Minibinder variants against an NADPH-dependent FMN reductase-like domain-containing protein

Target sequence: MTSIGIIAGSTRPGAFNPQVVSWVKEQLDAADVDSTVINFADYNLPVLDEEIPGGAHKYANEHTKAWGAALEPFDGYILVTPEYNHSVPGPLKNAIDFVGSEFAHKPVAFVSYGADKGVRAVEAWRSVFANFRAATVRDVAAFSIFTDATDGTFTPQEVSTAPFAGLLKDLLAWAEGFAVVRDRLTAQMVG

Starting binder sequence: NPGLPPAERILLAIRALLESKDPAGWLPAEREIQREFRKNYAKLTVPERIEIGRGLYAAREKVFQ

Folding the sequences together gives this model.
């Protein structure tokens, strides 16, 4: 059974993130997709303190080992991301900078939000995940904090939710295909 | 030990893998433990996730050296 990690969390007080994450989880549950919400804030990661780059998977710190282990067992991911200052949010970027190999040969899709729907953050994330040998799904479910929310409550419009079906279709197909790729590569390594 | 709490089952499986001297069983065991961790993730406490994560890191080092 294909499994999807929903990468969630924010350190900003009063954050919108949990509502968008809950909506994503509901969509996957309604589609009978095995999914787990992984909140990076639970791991209390400091500012990056790993000497060796995360792509090498040579972690010195217990918090990095735990965070990496939480991410590892999925066939694909949905990153739920705001846009801060036309770019990726610092705390989430810091969390992602600890790791890398966990995403190798896996698809990553984006659900974004912000004043301009977070689309610039998504494009910055594509470059980050390409470095990890991940494949990023083209379609984005992008939400405006102005028109997809009412008084801070997430109330998404259909025009904003409509791309999610195509996003999910591609994510699941790619996750299934890349699982075969990873099995082949793993057999070559341990064989 | 299906009757044990999920965290204990997973930690015992990790210990068994780390102590195993049969390389043919290492990859299947690692995959099974990963599946069990994923399936039970929401039921685990944050301290349990951290302890299991440390063990899974060690297991990965053994299997994929």

Every structure described here, and every gain, loss or lack of effect, was a computational estimate rather than a measurement.

1. Model output for Q34->D + Y41->A in the starting binder: greatly impaired binding to the target. Binder Q34 had rested against target P73, while Y41 had covered target T36, I38 and A70 and hydrogen-bonded to target Y43. The variant could not be placed reliably. Alanine removed both the ring and its hydroxyl, and aspartate introduced a shorter, charged side chain, but the round did not separate their costs. The starting design remained the incumbent.

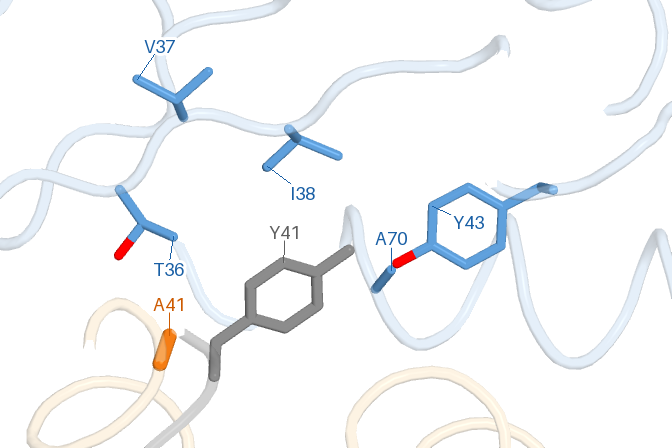
Binder Y41->A beside target T36, V37, I38, Y43 and A70, with the old side chain gray, the new one orange and target residues blue. In every panel, a dashed line is a polar contact in that particular model; the text follows the consensus of the predictions, so the two can differ.

2. The changes were F37->A + R38->M, and the computed verdict was strongly destabilizing for binding. Binder F37 had lain against target A70. Binder R38 had contacted target S3, P73 and F74, formed a salt bridge with target D34 and hydrogen-bonded to the P73 backbone. Methionine could supply neither polar interaction, and alanine had little of phenylalanine's reach. Either loss may explain why no dependable pose emerged. Neither change was kept.

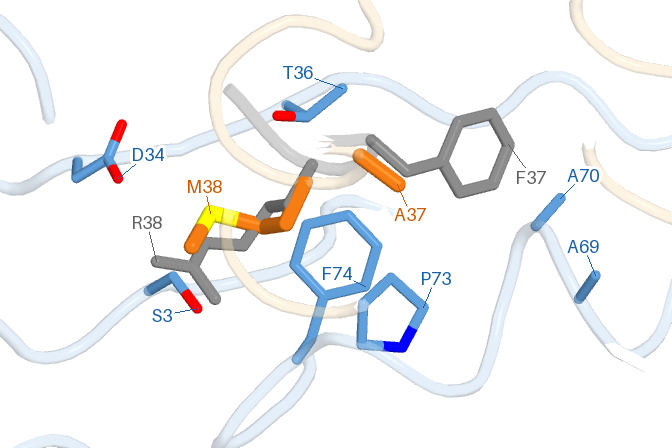
Binder R38->M + F37->A with target S3, D34, T36, A69, A70, P73 and F74.

3. Once G53->I was in the sequence, predicted affinity was far lower. G53, in the binder's third helix, had only grazed target K65, A66 and A69, and the variant had no trustworthy bound position. Glycine can let helices approach closely because it has no side chain, so a branched isoleucine probably did not fit in the gap. The incumbent stood.

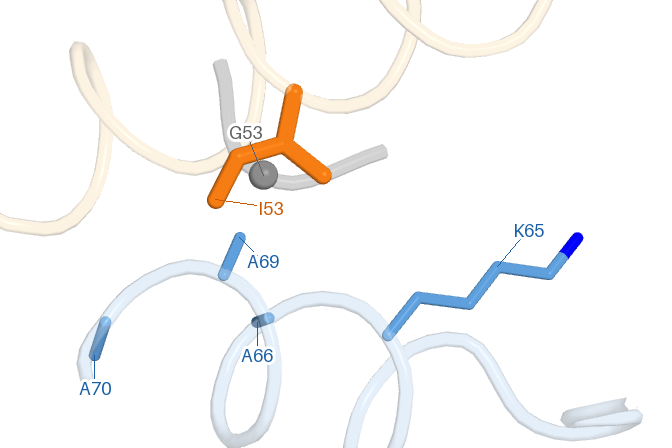
Binder G53->I facing target K65, A66, A69 and A70.

4. With P23->K + R54->L, the modelled affinity of the binder for the target rose. Binder position 23 made no consistent contact as either residue. Binder R54 had leaned on target E62 and formed a salt bridge with it, whereas leucine lay against both E62 and target K65. Elsewhere, binder I50 reached target Y43 and binder L56 left target A69. Leucine may have suited the hydrocarbon stems of glutamate and lysine, although neither change was tested alone. Both were carried forward in the new incumbent.

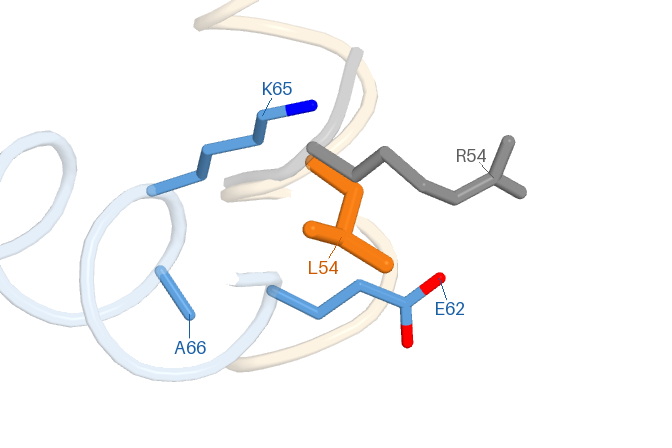
Binder R54->L next to target E62, K65 and A66.

5. With V46->I, the predicted association with the target seemed to hold. Valine and isoleucine both sat against target D42 from the binder's third helix. The added carbon found no new partner and apparently offered no advantage, so the incumbent kept V46.

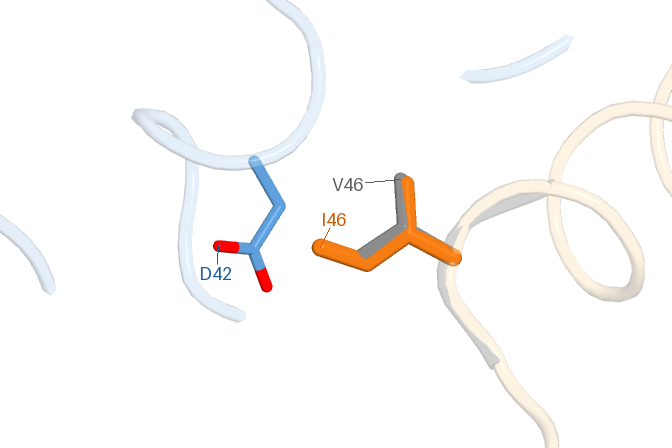
Binder V46->I alongside target D42.

6. When E30->F was introduced into the incumbent, computed binding improved. E30, in the binder's second helix, had made no lasting contact, and phenylalanine only brushed target E72. However, binder Q34 gained a hydrogen bond to E72, and binder R60 settled against the same residue. With so little direct contact from the ring, a plausible explanation was that removing a negative charge near the target glutamate let these neighbours engage it. This variant became the incumbent.

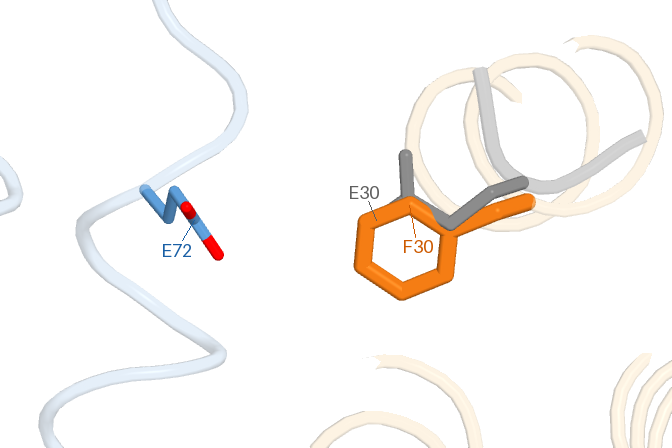
Binder E30->F with target E72.

7. Model output for F37->V + Y57->F: severely impaired binding. Valine lost the contact that binder F37 had made with target A70. Binder F57 still met target Y59 and K65, but lost tyrosine's contact with target H57 and its hydrogen bond to the Y59 backbone. The binder also shifted: its Q34 left target E72 and P73, and its Y41 hydrogen-bonded to the target A70 backbone. Binder R38 left target S3 and paired with target D75, coming close to the like charge of target R182. Either change could have unsettled the pose, and both were dropped.

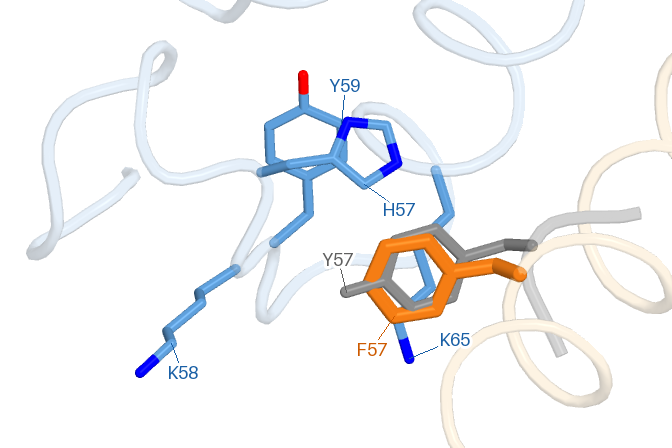
Binder Y57->F among target H57, K58, Y59 and K65.

8. For Y41->G + R49->K, the predicted verdict was destabilizing for binding. Glycine gave up all that binder Y41 had done at target T36, I38, Y43 and A70, while lysine preserved the salt bridge to target D42. A new hydrogen bond from binder Y57 to the target H57 backbone, and a contact between binder F64 and target V190, did not compensate. The missing tyrosine looked the likelier cause, though it was not isolated. The incumbent was retained.

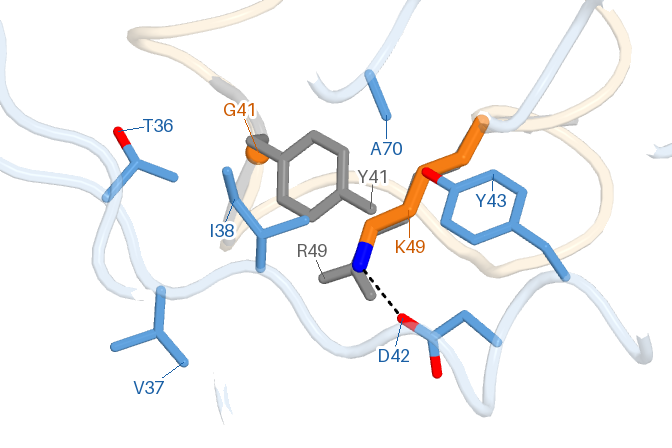
Binder Y41->G + R49->K with target T36, V37, I38, D42, Y43 and A70.

9. Once F30->L was in place, expected affinity was about the same. The light touch of binder F30 on target E72 disappeared, and leucine found no regular partner. This fitted the idea that the gain in round 6 came from removing glutamate rather than adding an aromatic ring. F30 stayed in the incumbent.

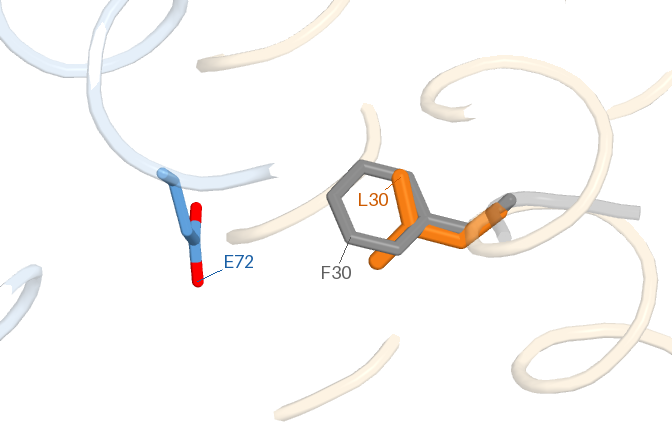
Binder F30->L near target E72.

10. With F37->G + L54->Q, the binder's predicted affinity fell. Glycine no longer reached target A70, and binder Y41 lost its own contact with that residue, suggesting that F37 helped seat the tyrosine one helical turn away. The more polar glutamine at binder position 54 stayed on target E62 but let go of target K65. Both sites lost packing, so the decline could not be assigned to one. Neither change was carried forward.

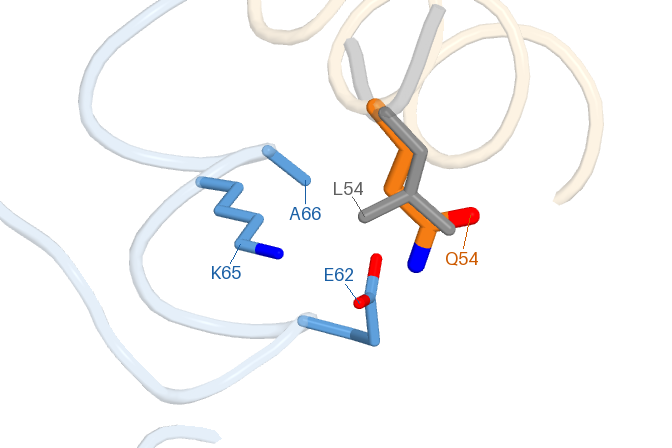
Binder L54->Q opposite target E62, K65 and A66.

11. With A24->S + L56->A, association with the target seemed to hold in the model. Binder position 24 had no persistent contact before or after. At binder position 56, alanine only skimmed target A69, where leucine could rest more fully. That leucine contact had already lapsed once, in round 4, and probably contributed little. The incumbent was left as it was.

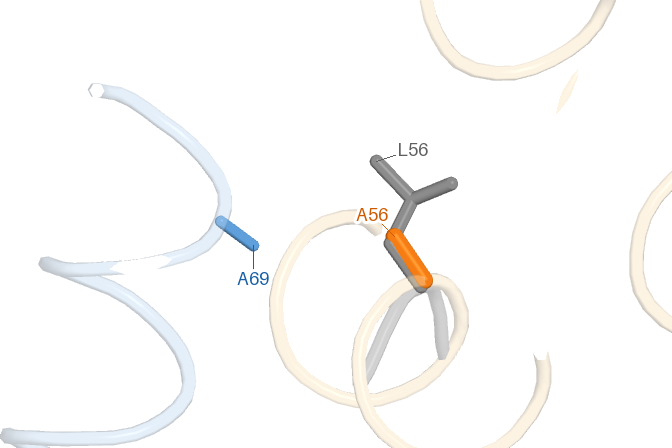
Binder L56->A beside target A69.

12. When F30->Y was introduced into the incumbent, predicted binding held steady. The new hydroxyl hydrogen-bonded to target E72, while binder Q34 lost its hydrogen bond to that same glutamate. One donor appeared to have replaced another, which would explain the lack of a net gain. The incumbent kept phenylalanine.

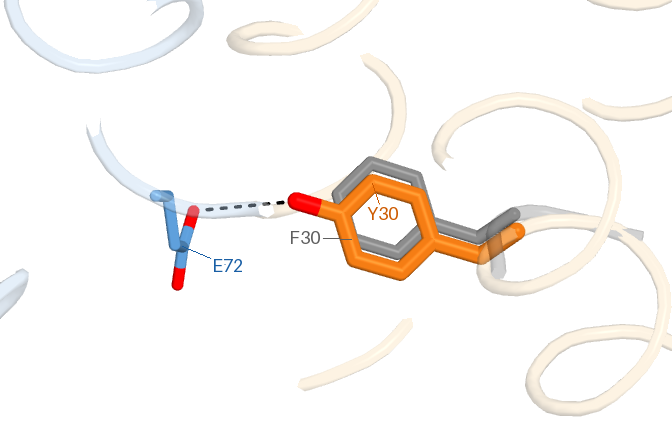
Binder F30->Y with target E72.

13. Model output for Y41->I: impaired binding to the target. Isoleucine maintained contact with target I38 and A70, but did not reach target T36 and could not hydrogen-bond to target Y43. Binder I50 also lost Y43, although binder F64 picked up target M189. As a lone change, this suggested that hydrophobic character was not enough at position 41, and that tyrosine's length, flat ring or hydroxyl mattered. Y41 was retained.

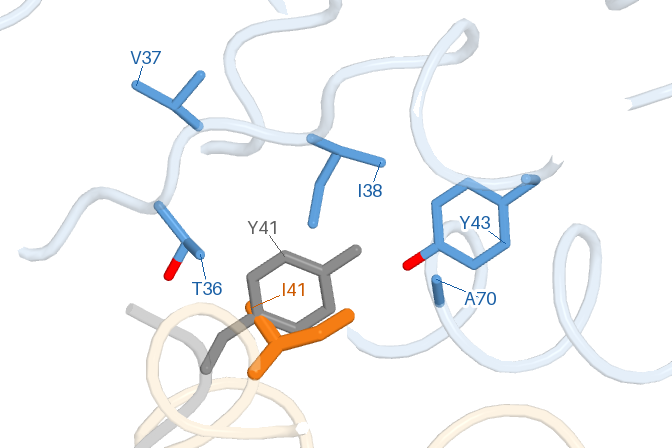
Binder Y41->I against target T36, V37, I38, Y43 and A70.

14. The changes were G53->M + Y57->Q, and the computed verdict was heavily destabilizing for binding. No reliable complex was obtained, so only the earlier contacts offered clues. Methionine put a long side chain where binder G53 had approached target K65, A66 and A69, possibly crowding them as proposed in round 3. Glutamine removed the binder ring that had lain across target H57, Y59 and K65. Their separate effects were unknown, and both were discarded.

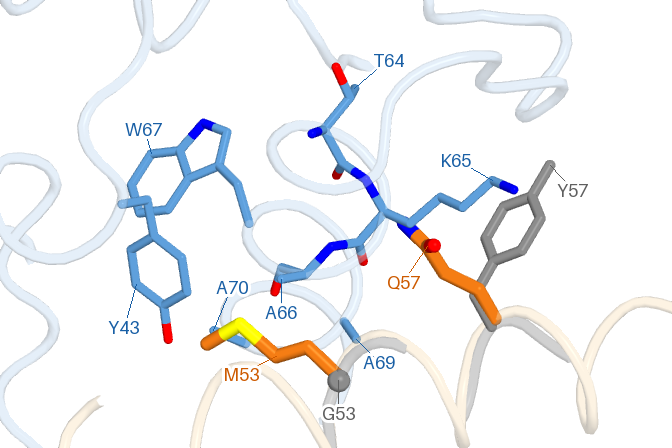
Binder Y57->Q + G53->M, laid onto the earlier design's pose, with target Y43, T64, K65, A66, W67, A69 and A70.

15. Once Q34->R + R49->K were in the sequence, modelled affinity was lower. Binder R34 stayed against target P73 and replaced the hydrogen bond to target E72 with a salt bridge, while binder K49 still paired with target D42. Binder R31 also gained a salt bridge to target D183, and binder F64 met target V190. These contacts did not explain the decline. R49->K had also appeared in round 8, but never alone, so its role stayed unresolved. The incumbent stood.

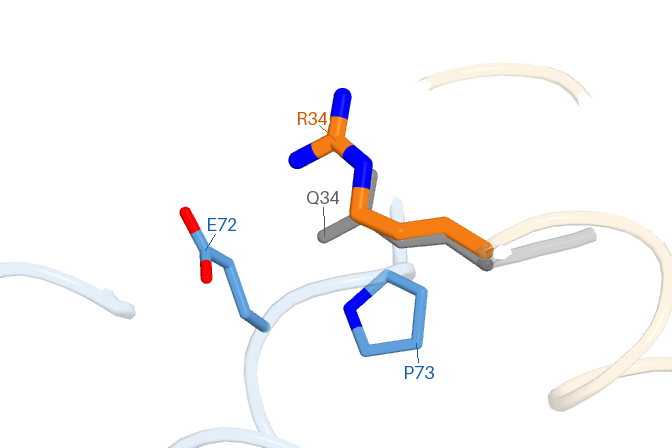
Binder Q34->R next to target E72 and P73.

16. With Y41->V, the predicted affinity for the target fell sharply. Valine made only glancing contact with target T36, I38 and Y43. The losses spread: binder R38 lost its hydrogen bond to the target P73 backbone, binder V46 left target D42, and binder I50 left target Y43. New contacts from binder R49 to target Y43 and from binder Y57 to the target H57 backbone did not offset them. Valine was probably too short for this patch, yet size could not be the whole story, since the glycine variant in round 8 had suffered less. The change was not kept.

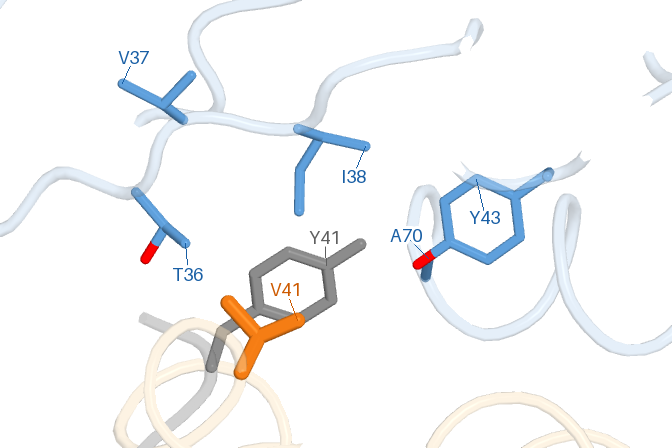
Binder Y41->V with target T36, V37, I38, Y43 and A70.

The best design overall was the incumbent from round 6, carrying P23->K + E30->F + R54->L, and its predicted binding was far better than that of the start.

Final binder sequence: NPGLPPAERILLAIRALLESKDKAGWLPAFREIQREFRKNYAKLTVPERIEIGLGLYAAREKVFQ

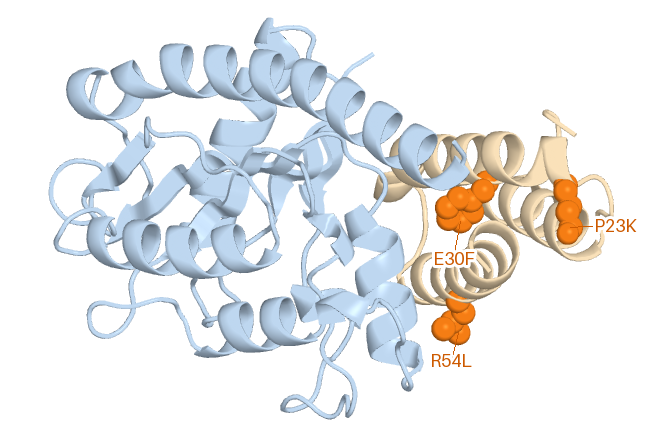
The whole final complex, with the target pale blue, the binder pale orange and the side chains that differ from the start as orange spheres.

The predictions favored an interface carried by the binder's second and third helices. On the second, the clearest preference was for tyrosine at 41, spanning target T36, I38 and A70 and hydrogen-bonding to target Y43. Smaller aliphatic residues were poor substitutes. The predictions also favored keeping a large hydrophobic ring at 37 over target A70, arginine at 38 for target D34 and P73, and glutamine at 34 for target E72 and P73, although these were only changed in pairs. At binder position 30, phenylalanine, leucine and tyrosine served about equally, and the residue to avoid was glutamate, probably because target E72 lay nearby.

On the third helix, the predictions favored glycine at 53 and disfavored bulk there. On evidence from paired changes, they also favored leucine at 54 against target E62 and K65, tyrosine at 57 against target H57, Y59 and K65, and arginine at 49 opposite target D42. Binder positions 24, 46 and 56 tolerated the changes tried. An added hydrogen bond or salt bridge did not guarantee better predicted binding, and the best-ranked variants all preserved the binder's aromatic residues at 37, 41 and 57 and its close approach at G53.